# Mutations in a nanobody designed against 7,8-dihydroneopterin aldolase

The target was a bacterial 7,8-dihydroneopterin aldolase: MGTIGIKDLKITCIIGIYPAERTTTQTLLLDIEIDYPFSTAVMSEDITQTIDYAKVAEQLTELAVTGRYQLIETLAEHAAQLLFKTYPHIQRLRLDIKKPNALPAATYPYVRLERFPHSY

The starting nanobody, numbered sequentially along its chain, was: QVQLQESGGGSVQAGGSLKLSCAASGRPFRLGTLGWFRQAPGQDREFVATIFSNGVTFYADSVKGRFTISRDNAKNTGYLQMNSLKPEDTAVYYCAALFRDSSGRLLGYQYWGQGTQVTVSS

Folding the sequences together gives this model.
Amino acid sequence: MGTIGIKDLKITCIIGIYPAERTTTQTLLLDIEIDYPFSTAVMSEDITQTIDYAKVAEQLTELAVTGRYQLIETLAEHAAQLLFKTYPHIQRLRLDIKKPNALPAATYPYVRLERFPHSY
Amino acid sequence: QVQLQESGGGSVQAGGSLKLSCAASGRPFRLGTLGWFRQAPGQDREFVATIFSNGVTFYADSVKGRFTISRDNAKNTGYLQMNSLKPEDTAVYYCAALFRDSSGRLLGYQYWGQGTQVTVSS
């Protein structure tokens, strides 16, 4: 069992419920951790047996930009569903979505979710 | 410059079907993620469905089981099959998409079509 991860993936998108947020983009920071069995890919050196973190970053960017979400909780749930639908070998996903400009007195508020194959 | 054009809207009786198309044009761009949104008068624009380049789909709960999103990557075209239409489905339907440039890089800007009217009468 191995982990691949991305820290502070920057995504510029429409996110939030306030009228100004519906027309002006904001930058989210995403942390992603994916646990999956490395053994098959390592033994075969078959890249098709791996989870490519560059593709994960691109897919999450596509989701966030096209979705124009109101709640970061909804984005997080759809991100988990997207990744499990795309990569059936994932054994655990942890995802943080940080919204740096949403709370002036803090570095950022955030939402964290953790999902497993049986969550779906 | 990339452009999106919706077609296939119109009027239909409740229980009927319509198929919307969203054709993308512009060189050298290829279609990335494509989605459908709708807006009824006096309402905010509402998410309907999304399809990714890899074929993964998402639907709003209100349309699950009735609407099917699909795509033809060779034609840079997306589709929305709408079955069992209800009066509540009456809206202007917009397609929206991300594109890739000639090097395969995802462009971060979402493009919108002009919209097509769907009217479902009782």
């Amino acid at each position: 069992m191995g982990t691949i991860g991305i820290k502070d993936l920057k995504i510029t998108c429409i996110i939030g419920i306030y009228p100004a947020e519906r027309t002006t983009t904001q930058t989210l920071l995403l942390d992603i951790e994916i646990d999956y069995p490395f053994s098959t890919a390592v033994m075969s050196e078959d890249i098709t047996q791996t989870i490519d973190y560059a593709k994960v970053a691109e897919q999450l960017t596509e989701l966030a930009v096209t979705g124009r979400y109101q709640l970061i909780e909804t984005l997080a749930e759809h991100a988990a569903q997207l990744l499990f639908k795309t990569y059936p070998h994932i054994q655990r996903l942890r995802l943080d979505i940080k919204k740096p400009n949403a709370l002036p007195a803090a570095t950022y508020p955030y939402v964290r979710l953790e999902r497993f194959p049986h969550s779906y | 410059q990339v452009q999106l054009q919706e077609s296939g809207g119109g009027s239909v009786q409740a229980g009927g079907s319509l198929k919307l198309s969203c054709a993308a044009s512009g060189r050298p761009f290829r279609l990335g993620t494509l989605g459908w949104f709708r807006q009824a008068p006096g309402q905010d624009r509402e998410f309907v469905a999304t399809i990714f380049s890899n074929g993964v789909t998402f639907y709003a709960d209100s349309v699950k089981g009735r609407f099917t999103i699909s795509r033809d990557n060779a034609k840079n075209t997306g589709y929305l099959q709408m079955n069992s239409l209800k009066p509540e489905d009456t809206a202007v339907y917009y397609c929206a998409a991300l594109f890739r440039d000639s090097s395969g890089r995802l462009l971060g800007y979402q493009y919108w079509g002009q919209g097509t009217q769907v009217t479902v009468s009782s």

All structures and binding effects described here were computed, and none was measured.

## CDR2 and the acidic patch

The first variant combined T57I and F58R in CDR2 and ranked far lower than the starting design. Binder F58 had rested against target L63, H78, Q81 and L82, while the backbone of binder T57 hydrogen-bonded to target K85. The variant could not be placed reliably on the target. A charged arginine probably suited this partly nonpolar surface poorly, although neither mutation was tested alone.

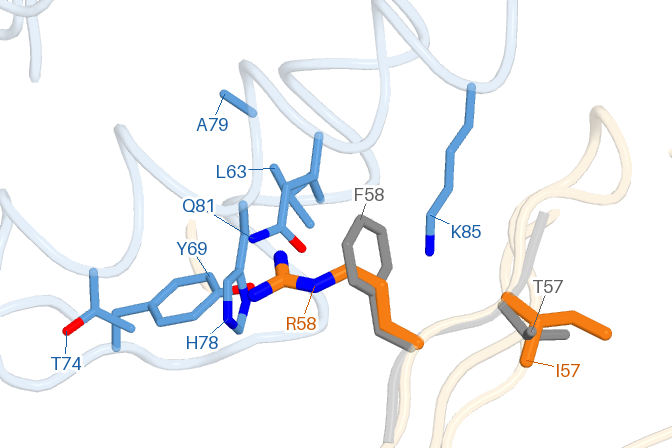
F58R and T57I laid onto the earlier pose, with old side chains gray, new ones orange and target residues, including L63, H78, Q81 and K85, blue. Throughout, dashed lines are the polar contacts of just the one model drawn; the text counts only contacts that most of the models share.

N54S with R100A was predicted to diminish binding sharply. In the starting design, binder N54 hydrogen-bonded to target T86, and R100 in CDR3 formed salt bridges with target E58 and E62. No dependable complex emerged. Alanine cannot pair with those glutamates, a plausible cost, but the shorter serine may also have contributed.

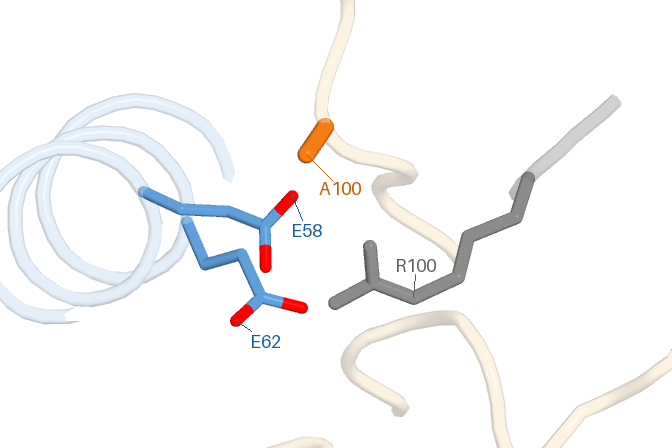
R100A superimposed on the earlier pose, beside target E58 and E62.

The CDR3 mutation L106F left the ranking about the same and was not kept. Leucine had lain against target E58 and E62, whereas phenylalanine met T61 and E62. The backbone hydrogen bond from binder T57 to target K85 disappeared. The site appeared to accommodate a ring without rewarding it.

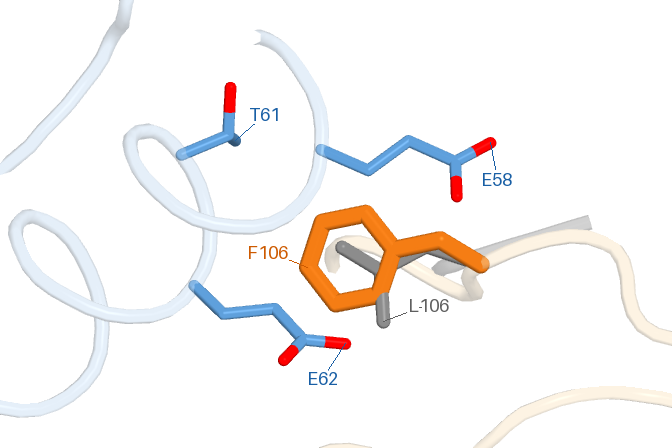
L106F with target E58, T61 and E62.

F52L in CDR2 and F99V in CDR3 were together predicted to boost binding greatly, and this variant became the best design so far. Leucine retained the phenylalanine's contacts with target E62, L63 and L82, while binder position 99 made no lasting target contact in either form. Binder T33 switched a hydrogen bond from target E62 to T66, and binder S53 gained one to E62. Binder T57 lost its backbone bond to target K85, and binder L98 lost contact with target T66. The smaller leucine may have let nearby polar groups settle differently, or valine may have reshaped CDR3; their contributions could not be separated.

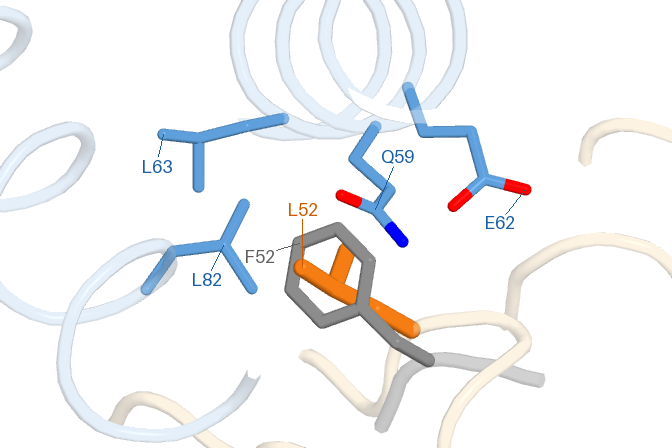
F52L with target Q59, E62, L63 and L82.

On this new background, T57A ranked lower and was dropped. Both threonine and alanine only grazed target K85, so the contacts did not explain the decline.

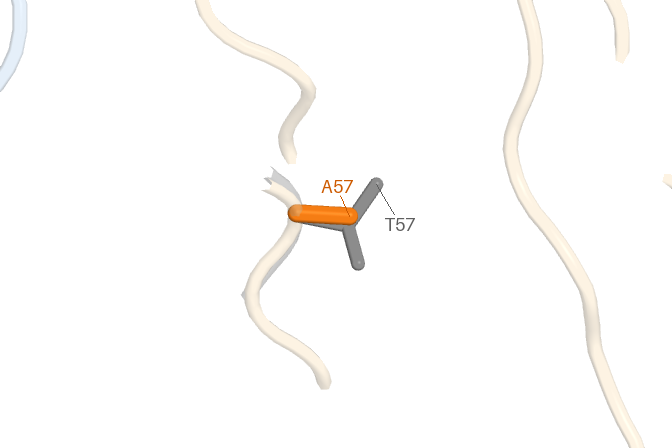
T57A, with no target residue near enough to be drawn.

Pairing N54H with R100K was predicted to impair binding severely. The mutations again replaced the hydrogen-bond partner of target T86 and the salt-bridge partner of target E58 and E62, and the binder's placement became uncertain. Retaining a positive charge was not enough in this pair. Lysine may have bridged the glutamates less well than arginine's broad guanidinium group, or histidine may have fitted poorly.

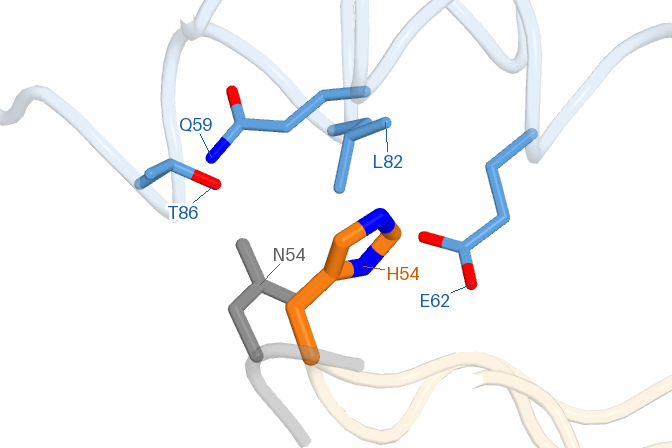
N54H with target Q59, E62, L82 and T86.

The variant carrying S53N and N54H ranked far below the best design so far. Binder S53 and N54 had hydrogen-bonded to target E62 and T86, respectively, and their replacements gave no reliable binding geometry. Both new side chains were polar but larger, suggesting that size or shape mattered in this part of CDR2.

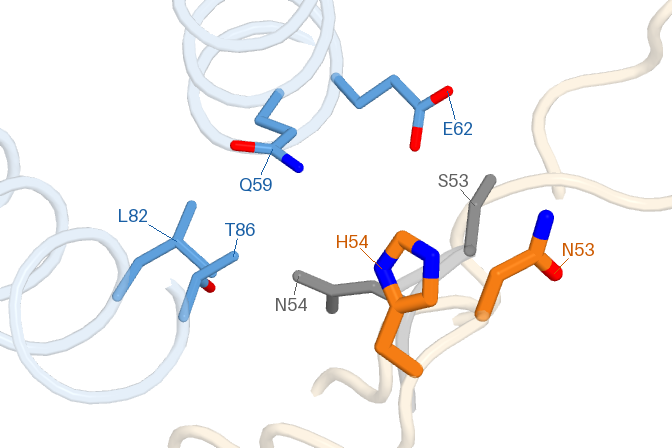
S53N and N54H with target Q59, E62, L82 and T86.

## CDR1 and the nonpolar patch

G32H in CDR1, combined with F58N, was predicted to diminish binding greatly. Binder G32 had only brushed target E62, whereas F58 had covered the patch around target L63 and L82. The modelled complex was too uncertain to interpret. A small amide was probably a poor substitute for the aromatic ring, though added bulk at position 32 could also have interfered.

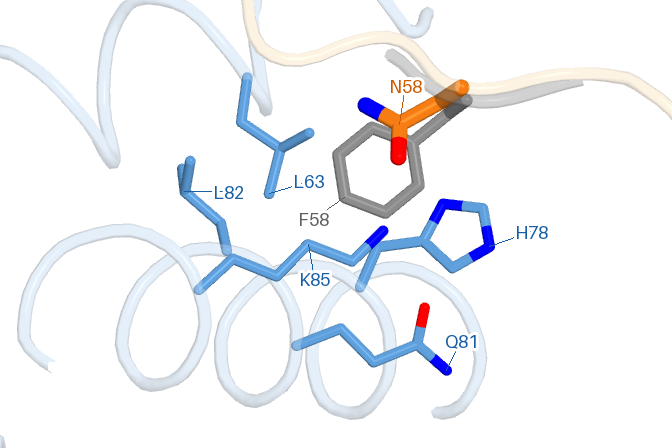
F58N laid onto the earlier pose, with target L63, H78, Q81, L82 and K85.

With T33S and L52N, the nanobody ranked much lower. Binder T33 had contacted target E62 and T66, hydrogen-bonding to the latter, and binder L52 had nestled against target E62, L63 and L82. No trustworthy placement was found. Serine preserved a hydroxyl, so putting a polar amide against the target leucines seemed the likelier cause, although it was not isolated.

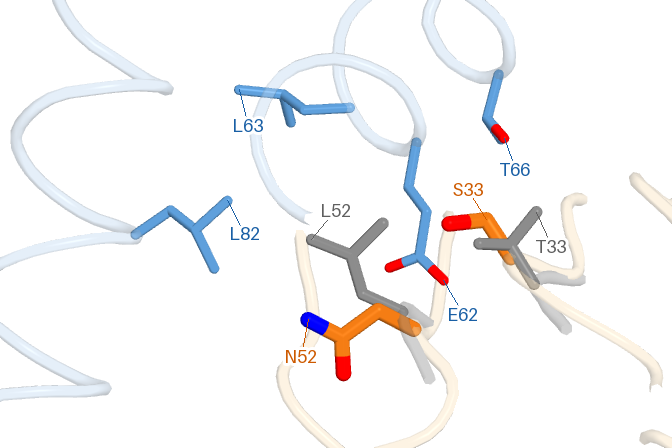
L52N and T33S superimposed on the earlier pose, with target E62, L63, T66 and L82.

## CDR3 and the target helices

Q110L in CDR3 was predicted to improve binding and was carried forward. Glutamine had hydrogen-bonded to the backbone of target T66; leucine instead lay against target V65, T66 and R68. Nonpolar contact here was apparently worth more than the hydrogen bond, perhaps because an amide must give up favorable interactions with water to form one.

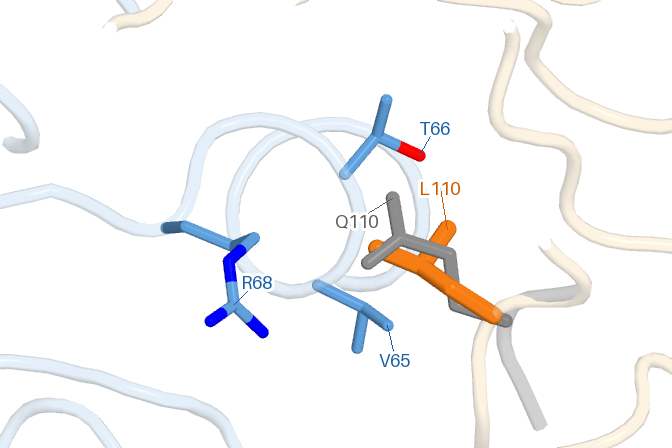
Q110L with target V65, T66 and R68.

Adding T50D and L106Y produced a variant that ranked far lower. Tyrosine kept the leucine's contacts with target T61 and E62 and added a hydrogen bond to E62, while binder position 50 remained at the fringe of target T66. However, binder L52 lost contact with target L63, and binder L110 with target R68. Since phenylalanine had been tolerated at 106, the cost may have come from the new negative charge near an acidic surface or from the tyrosine hydroxyl.

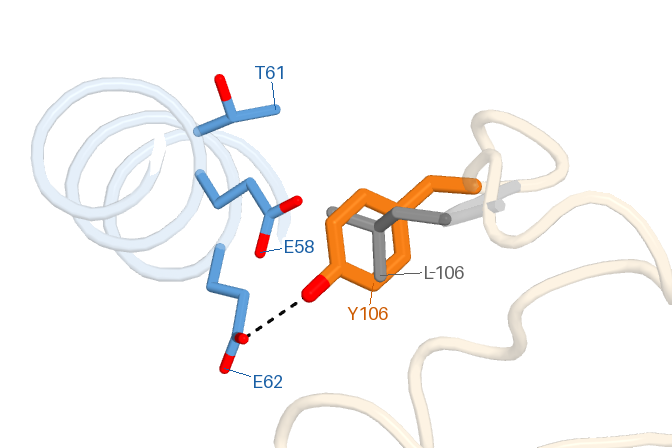
L106Y with target E58, T61 and E62.

T33L together with F58I was predicted to impair binding. Binder position 33 still met target E62 and T66, and isoleucine retained target H78, Q81 and L82 but no longer reached L63. Binder F37 and F47 gained contacts with target G67 and H78, respectively, and the backbone bond from binder T57 to target K85 returned. Meanwhile, binder L98 lost target E62, and binder L106 lost target T61. Reduced coverage of the nonpolar patch may have outweighed the gains, though either mutation could have been responsible.

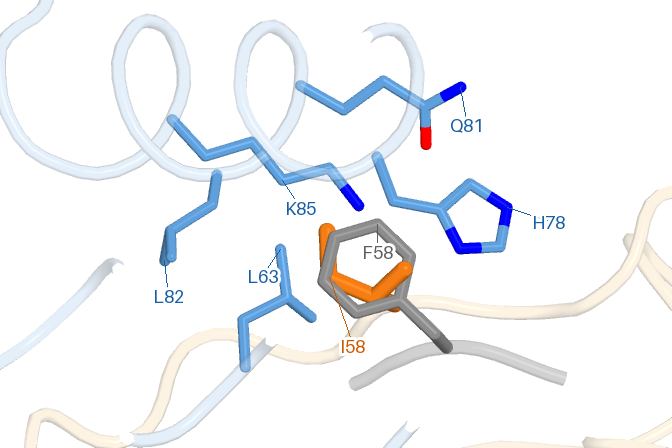
F58I with target L63, H78, Q81, L82 and K85.

The combination of F58K and G108W ranked far lower than the best design so far. Binder G108 had made only glancing contact with target T12 and V65, and the variant had no well-defined position on the target. Exchanging the ring over target L63 and L82 for a charge was again a plausible cause, but the bulky tryptophan could also have been disruptive.

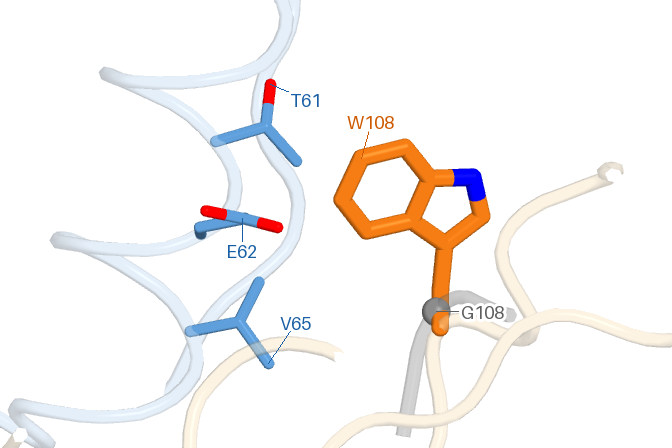
G108W laid onto the earlier pose, with target T61, E62 and V65.

For V56R with R100P, binding was predicted to diminish steeply. Binder V56 had leaned on target L82 and K85, and binder R100 had paired with target E58 and E62. No credible complex was obtained. Proline removed the complementary charge and may have distorted CDR3, while the new arginine could have been repelled by target K85.

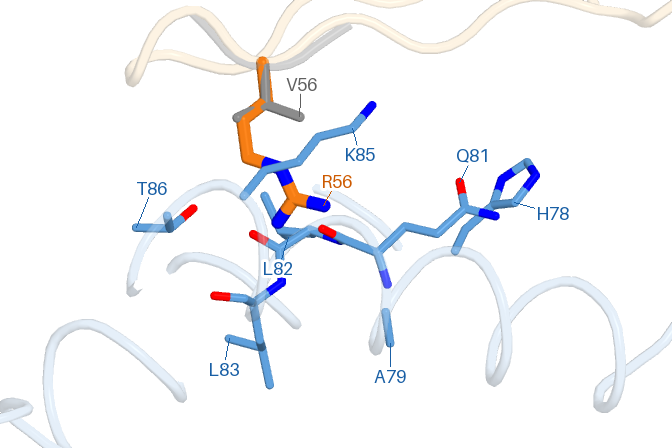
V56R superimposed on the earlier pose, with target residues including Q81, L82, K85 and T86.

L34V and G108L together ranked higher, and both were kept. Binder position 34 had no persistent target contact before or after, whereas the new L108 reached target T61. Binder L98 regained target T66, and binder L106 traded target T61 for E58. A backbone hydrogen bond between binder S53 and target E62 was lost, as was the contact of binder L110 with target R68. Leucine may have filled space left by glycine, although an indirect benefit from L34V remained possible.

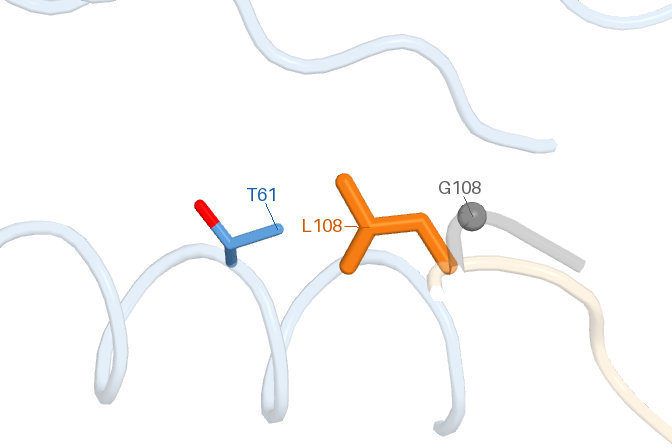
G108L with target T61.

L98F plus L106R was predicted to impair binding greatly. Binder L98 had sat against target E62, V65 and T66, and binder L106 against target E58 and E62. Although arginine might have complemented those glutamates, the variant could not be positioned with confidence. The ring at 98 may have crowded the helix, or the arginine may have competed with binder R100.

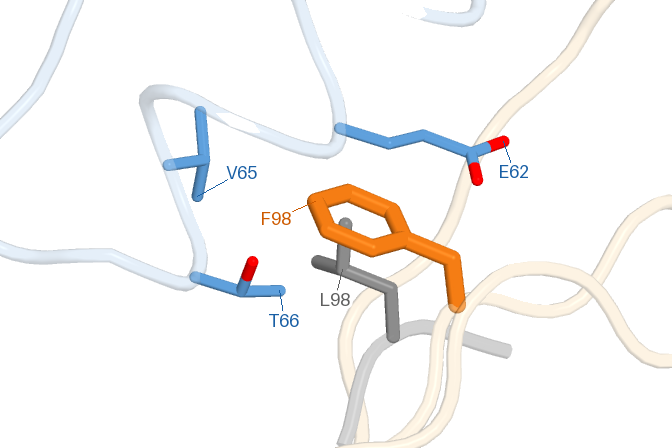
L98F with target E62, V65 and T66.

L110F ranked lower, so leucine stayed. Both side chains contacted target T66, leaving the difference unexplained by contacts alone. Given the earlier gain from Q110L, the site seemed to prefer a moderately sized aliphatic group to either an amide or a ring.

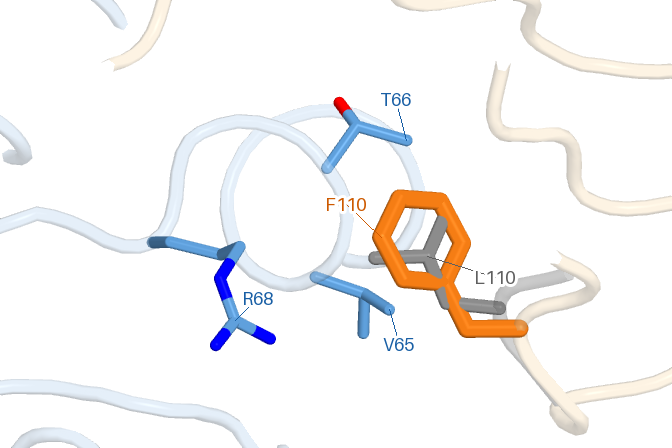
L110F with target V65, T66 and R68.

## The interface as a whole

The best design overall carried L34V, F52L, F99V, G108L and Q110L, and ranked far higher than the start, with a confidently predicted interface. Its sequence was: QVQLQESGGGSVQAGGSLKLSCAASGRPFRLGTVGWFRQAPGQDREFVATILSNGVTFYADSVKGRFTISRDNAKNTGYLQMNSLKPEDTAVYYCAALVRDSSGRLLLYLYWGQGTQVTVSS

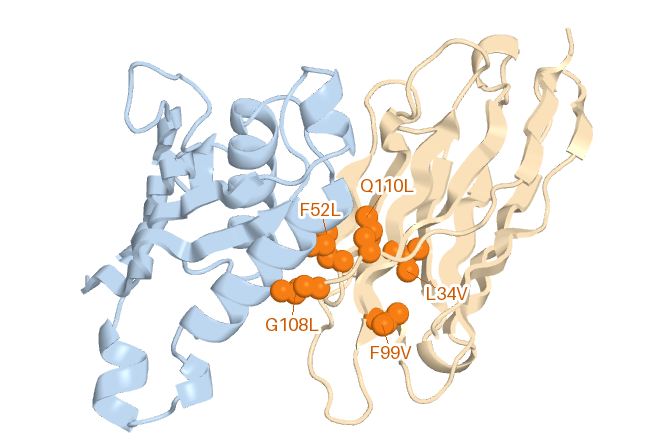
The final complex, with the target pale blue, the binder pale orange and side chains that differ from the start as orange spheres.

The predictions favored a binder that covered the target's helices with nonpolar side chains while satisfying nearby polar groups. Binder L52, V56 and aromatic F58 covered the patch around target L63 and L82. Binder leucines 98, 106, 108 and 110 lined the helix from target E58 to T66, and framework F37 and W112 met target R68. Binder R100 supplied a positive charge for target E58 and E62, while the binder's small polar residues provided hydrogen bonds: T33 and S53 to target E62, and N54 to target T86.

The predictions disfavored alanine at binder position 57 and phenylalanine at 110. Less certainly, because the mutations came in pairs, they argued against replacing F58 or R100, making position 52 polar, enlarging 53, 54 or 98, and adding charge at 50, 56 or 106.